Engineer: A methionine sits in a loop beside the aromatic-rich strands of our target, a cold-shock protein from a Phycisphaerae bacterium. The target sequence is: MPLGTITRFFKKQGYGYITPDGNDGDYVVVLDEVVSDRLVEFGEGVRVQFEEGDDAMGLRASNVVVLEMPETGLLP

The starting nanobody, our first reference, is: QVQLVESGGRLVQTGGSLRLSCAASGDDFTIIAVGWFRQAPGKEREFVAAIAWEIPHTYYADSVAGRFTISRDNAKNTVALQMNSLKPEDTAIYYCAAEVLGASGTVALYWGQGTQVTVSS

This is the structural model for those sequences.
């Protein structure tokens, strides 16, 4: 399962985009495909693991899991 | 509930140009993407082009890349397909389709009724 970052998130609409590591295009993610606990923050900059998929009109992500991120904001 | 209405299909000569339009209307829907598909007699419906609703991403089938351009006008809730350098093999019924995120969080695909494009040799 590839890793990626939420690069756009449209809160009112309930969907966004994952940019995978390695830059193989952007995947649409809908909130219903996010399997992480609702207490976990979800939005731009969030790191995720996901299953790759596609549909009639493009790349889609499923089984999206939010990865733990340091709250300190330390860069690698 | 989204309704899609296509327009612009007609007879054109080989090498000609044609612009199709798709108008989306309805209440309480979120459009993720709008696209065009086509179906020629005796063939399966095939993808032509799609455009994301909120970001500037476009996708094209290899058979139309460089000849067709998809665009959207968010103020008018319309999507257009500019078709240039038309060939007889582009003859088909062209369908507008929309991916819509419903209130339940599921994605559904909605189709228009189709518009006929005929390219004469």
């Amino acid at each position: 399962m590839p890793l990626g970052t939420i690069t756009r998130f449209f809160k009112k609409q309930g969907y966004g985009y994952i940019t995978p590591d390695g830059n193989d295009g952007d995947y649409v993610v809908v909130l219903d495909e996010v399997v992480s606990d609702r207490l976990v923050e979800f939005g731009e900059g969030v790191r995720v693991q996901f299953e790759e998929g596609d549909d009639a009109m493009g790349l889609r992500a499923s089984n999206v899991v939010v990865l733990e991120m340091p709250e300190t904001g330390l860069l690698p | 509930q989204v309704q899609l209405v296509e327009s612009g299909g007609r007879l054109v000569q080989t090498g000609g140009s044609l612009r199709l339009s798709c108008a989306a209307s309805g209440d309480d829907f979120t459009i993720i993407a709008v696209g065009w598909f086509r179906q020629a007699p005796g063939k399966e419906r095939e993808f032509v082009a799609a455009i994301a609703w909120e970001i500037p991403h476009t996708y094209y089938a290899d058979s139309v890349a460089g000849r067709f351009t998809i665009s959207r006008d968010n103020a008018k809730n319309t999507v257009a397909l500019q078709m240039n350098s038309l060939k007889p093999e582009d003859t088909a019924i062209y369908y507008c389709a929309a991916e819509v995120l419903g209130a339940s969080g599921t994605v559904a695909l909605y189709w228009g009724q189709g518009t006929q494009v005929t390219v004469s040799s």

Analyst: That methionine is target M57, with both chains numbered sequentially rather than by antibody convention. All structures and binding effects here are computed, so experiments might disagree.

Engineer: What about I32→L/E99→Q? Binder I32 rests on target Y15 and V28, while binder E99 touches target M57, lies near D55 and forms a salt bridge with R60.

Analyst: Predicted affinity decreases sharply, and no reliable pose emerges. Losing the charge may matter, but the replacements aren't separated.

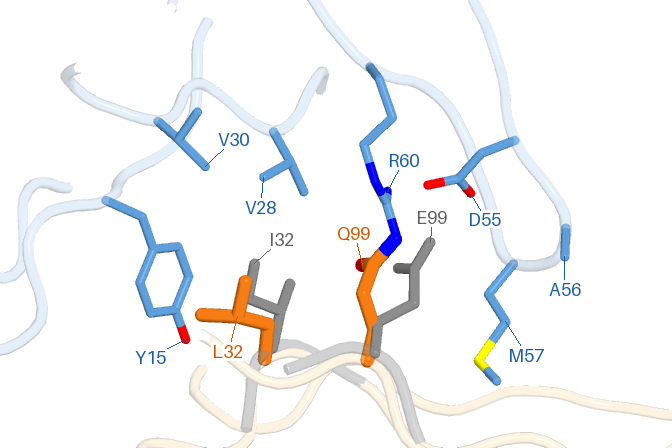
I32→L/E99→Q on the reference pose near target Y15, V28 and R60, with old side chains gray, new ones orange and target residues blue. Each close-up shows one of several predicted models, with close polar atoms joined by dashes; the text counts only contacts that most of the models share.

Engineer: And I32→L/A52→L? Binder A52, in CDR2, grazes target Y17.

Analyst: This is expected to hurt. The binder's placement becomes uncertain, so contacts offer no explanation.

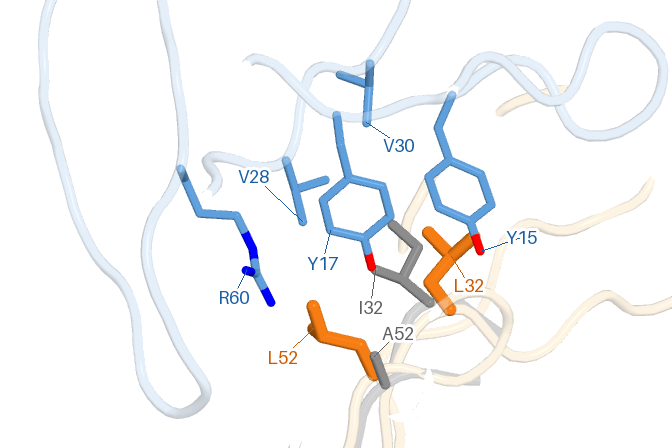
I32→L/A52→L on the reference pose, near target Y15, Y17 and V28.

Engineer: Next is A52→L/V107→P. Binder V107, in CDR3, brushes target V30.

Analyst: The pair is predicted to be harmful, again without a dependable pose. Proline might constrain CDR3 awkwardly.

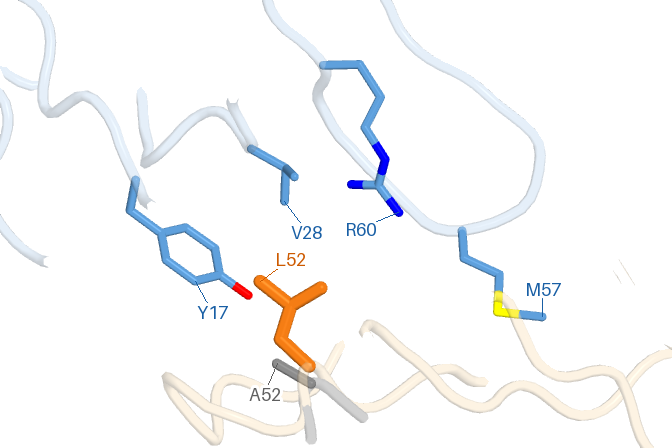
A52→L on the reference pose, near target Y17 and V28.

Engineer: What of Y59→F/L109→I? Both binder residues skim target M57, and L109 also skims A56.

Analyst: They are predicted to be harmless. Both still graze M57, though the A56 contact goes and binder I55 leaves target F10. Such light contacts probably tolerate conservative replacements.

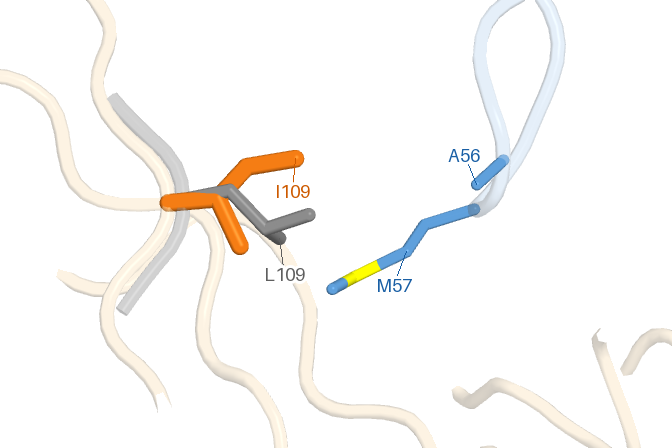
L109→I beside target A56 and M57.

Engineer: How about I32→L/A108→E, where binder A108 has no lasting target contact?

Analyst: Predicted affinity holds about steady. Binder L32 covers target Y15 and V28 as isoleucine does, and binder E108 finds no partner. Binder E99 loses its salt bridge to target R60 while packing grows elsewhere, so that bridge seems dispensable.

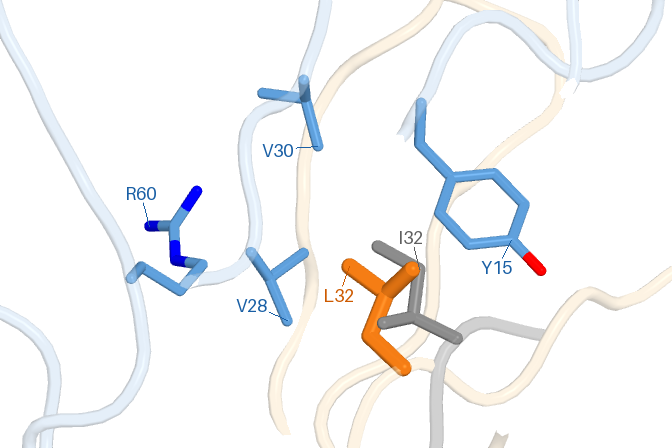
I32→L beside target Y15 and V28.

Engineer: Consider I31→L/I32→W in CDR1. Binder I31 just reaches target Y15, where I32 rests.

Analyst: Expect it to hurt badly, with no trustworthy pose. Tryptophan may be too bulky for a spot that accepts isoleucine or leucine, though I31→L could contribute.

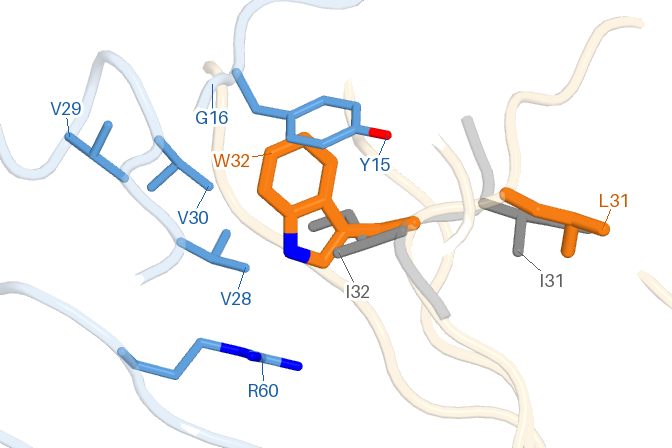
I31→L/I32→W on the reference pose, near target Y15, V28 and V30.

Engineer: And Y59→Q/S104→T? Binder Y59 grazes target M57, and binder S104 grazes target D32.

Analyst: Predicted affinity hardly moves. Binder Q59 brushes target M57 and G58, while binder T104 has no stable contact. Both positions look peripheral here.

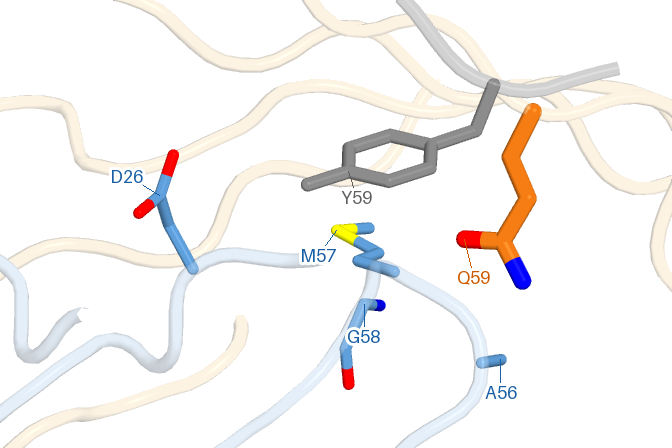
Y59→Q near target D26, M57 and G58.

Engineer: What about G35→D/H57→Y? Binder G35 lightly touches target M57, and binder H57 lies against target D26 and hydrogen-bonds to it.

Analyst: That is expected to hurt, and the pose is unresolved. Aspartate may bury a charge near the methionine, or tyrosine may disrupt the hydrogen bond.

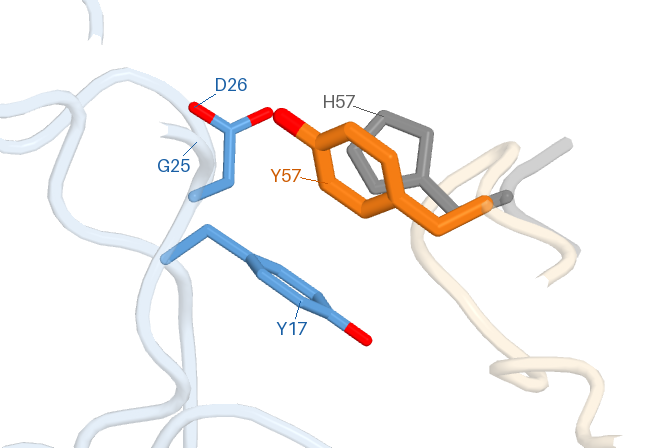
H57→Y on the reference pose, near target Y17, G25 and D26.

Engineer: Then V34→Y/A97→Y, at two binder positions on the fringe of target M57?

Analyst: Predicted affinity decreases steeply, leaving no credible pose. Two large rings could crowd the methionine or disturb the nanobody's core.

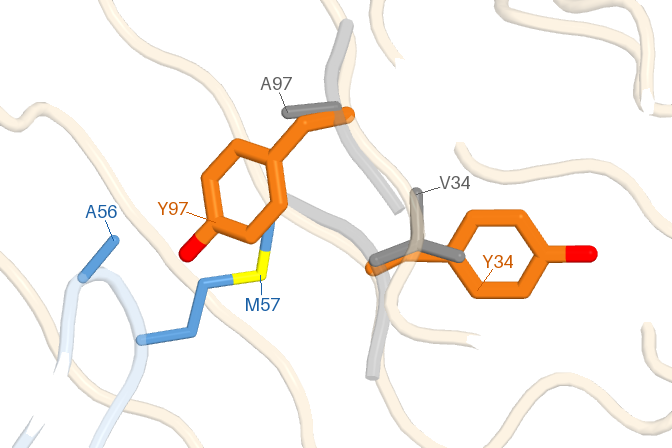
V34→Y/A97→Y on the reference pose, near target A56 and M57.

Engineer: How does A33→M/A52→L fare? Binder A33 skims target M57 and R60, and binder A52 skims target Y17.

Analyst: Predicted affinity increases greatly, making this the reference. Binder M33 nestles against target V28, M57 and L59, and binder L52 against target Y17 and V28. Binder E54 and I55 gain backbone hydrogen bonds with target Y17, and E54 also bonds to target Q13.

The longer nonpolar side chains probably fill space the alanines leave empty. L52 also appears in two poorer variants, so it may depend on its partner, but M33 is never tested alone.

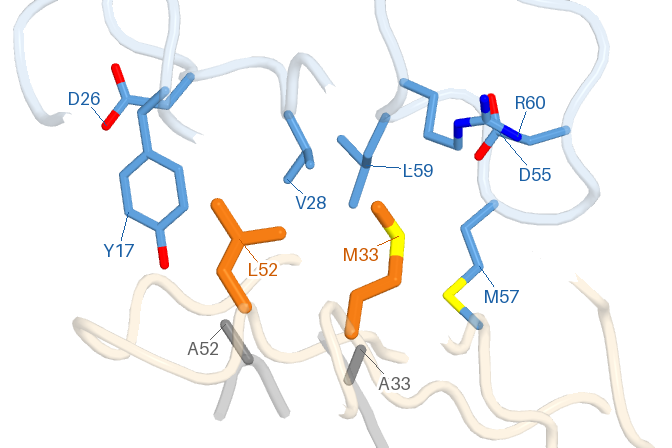
A33→M/A52→L among target Y17, V28, M57 and L59.

Engineer: From there, I32→L/H57→R? Binder I32 sits on target Y15 and V28; binder H57 touches target Y17 and hydrogen-bonds to D26.

Analyst: This is predicted to be helpful and becomes the reference, retaining M33 and L52. Binder L32 keeps the same partners, while binder R57 lies along target G25 and D26, forming a salt bridge with D26. Binder L52 shifts from target V28 toward D26 and L59, and the bond to target Q13 goes. The charge pairing is a plausible cause, though it isn't isolated.

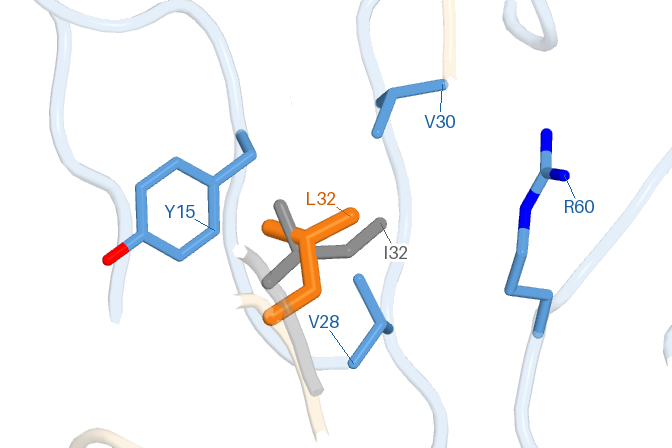
I32→L near target Y15, V28 and V30.

Engineer: What about T30→F/E54→G? Binder T30 leans on target Y15; binder E54 lies against target F10 and Y17, with a backbone hydrogen bond to Y17.

Analyst: A large decrease in affinity is predicted. Binder F30 only brushes target Q13, and binder G54 keeps the backbone bond but loses the packing. Uncovering those aromatic rings is the likely cost.

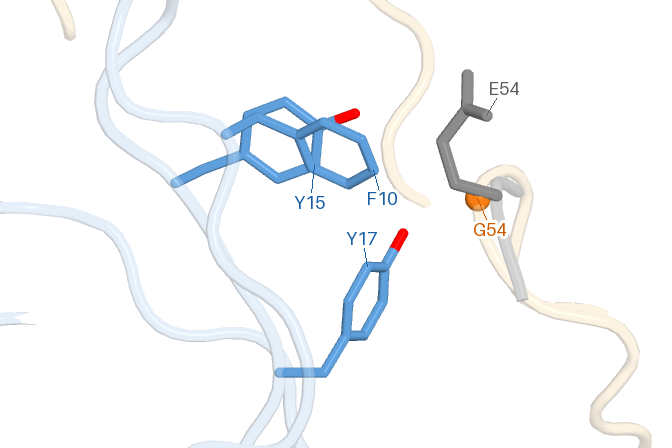
E54→G beside target F10, Y15 and Y17.

Engineer: And T30→N/R57→H, changing the binder's contact with target Y15 and its salt bridge to target D26?

Analyst: It is expected to hurt considerably, and no pose is convincing. Mostly neutral histidine would weaken the charge pairing, but earlier references accommodate it, so asparagine may share the blame.

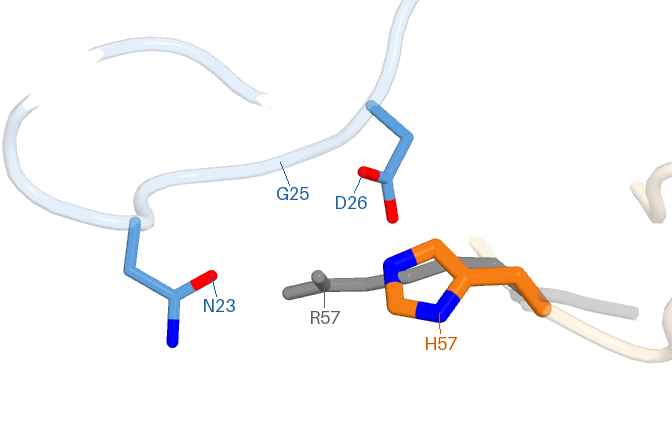
R57→H on the reference pose, near target N23, G25 and D26.

Engineer: Next, E54→L/E99→F. Binder E54 covers target F10 and Y17, and binder E99 now presses against the like-charged target D55.

Analyst: Predicted affinity decreases markedly, with the placement left uncertain. Removing a repulsion sounds attractive, but either glutamate may play a role its contacts don't reveal.

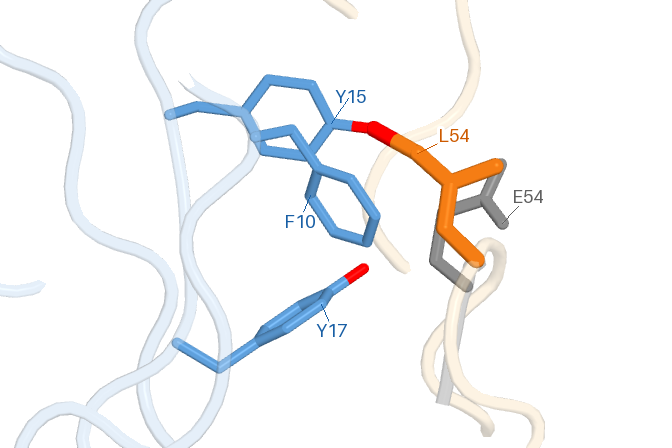
E54→L near target F10, Y15 and Y17.

Engineer: What of L32→I/G35→P? Binder L32 rests on target Y15 and V28, and binder G35 skims target M57.

Analyst: The variant is predicted to be very harmful and has no settled pose. Isoleucine fits earlier references, so I suspect proline, which can distort a strand.

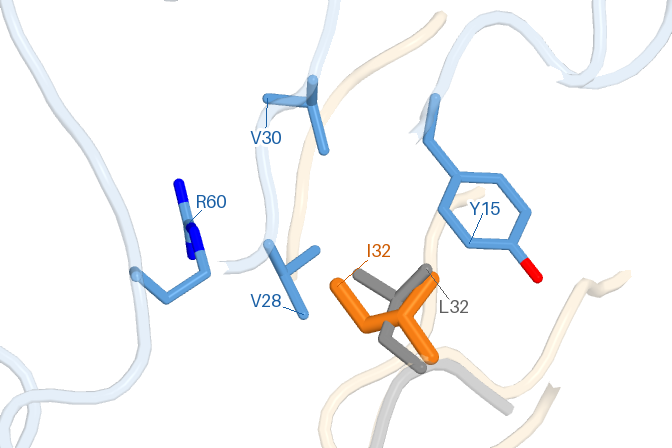
L32→I near target Y15, V28 and V30.

Engineer: How about R57→I/E99→A? Binder R57 pairs with target D26, and binder E99 abuts target D55.

Analyst: Expect a severe loss of affinity, with no reliable pose. Isoleucine cannot form the salt bridge, although the missing glutamate may matter too.

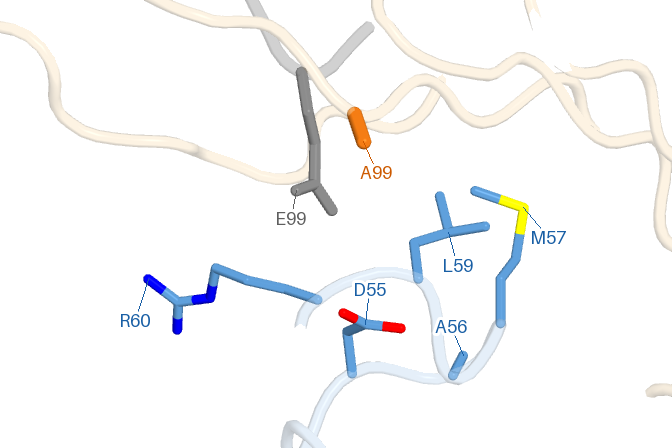
E99→A near target D55, M57 and R60.

Engineer: And T30→M/E99→W, at the binder's contacts with target Y15 and D55?

Analyst: Predicted affinity again decreases sharply, and the pose is unclear. Every variant replacing binder T30 or E99 fares much worse, but always alongside another replacement, so the cause stays open.

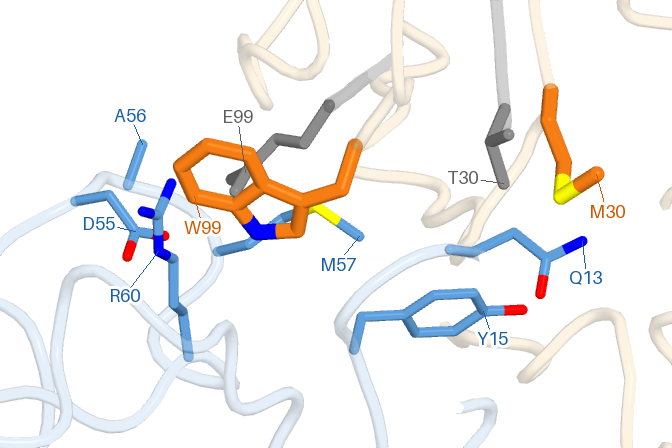
T30→M/E99→W on the reference pose, near target Y15, D55 and R60.

Engineer: Which design is best overall, and what does this target want?

Analyst: The best carries I32→L/A33→M/A52→L/H57→R. Its predicted binding is far better than the start's, with moderate confidence in the interface. Its sequence is: QVQLVESGGRLVQTGGSLRLSCAASGDDFTILMVGWFRQAPGKEREFVAAILWEIPRTYYADSVAGRFTISRDNAKNTVALQMNSLKPEDTAIYYCAAEVLGASGTVALYWGQGTQVTVSS

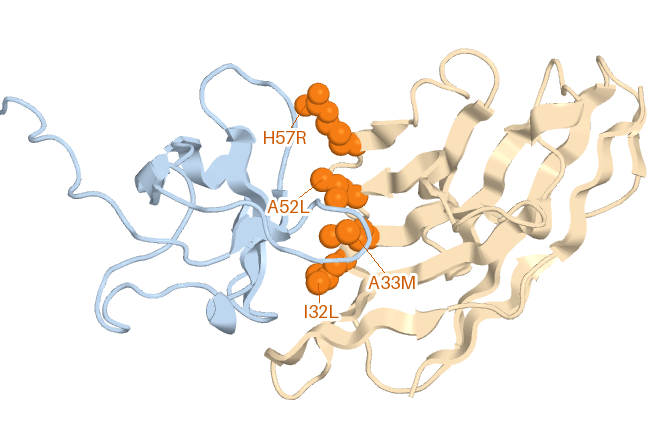
The final complex, with the target pale blue, the binder pale orange and side chains differing from the start as orange spheres.

Analyst: The predictions favor nonpolar coverage of the target's exposed rings and methionine loop. That means leucine or isoleucine at binder 32 against target Y15 and V28, and methionine at binder 33 against target V28, M57 and L59, together with leucine at binder 52 against target Y17. At the edge, they favor binder R57 paired with target D26.

They also favor keeping binder T30 on target Y15, binder E54 on target F10 and Y17, and binder E99 despite its acidic neighbor. Binder positions 59, 104, 108 and 109 look tolerant in the starting design. Subject to the paired edits, the predictions argue against large rings at binder 32, 34 and 97, aspartate or proline at binder 35, and giving up the positive charge facing target D26.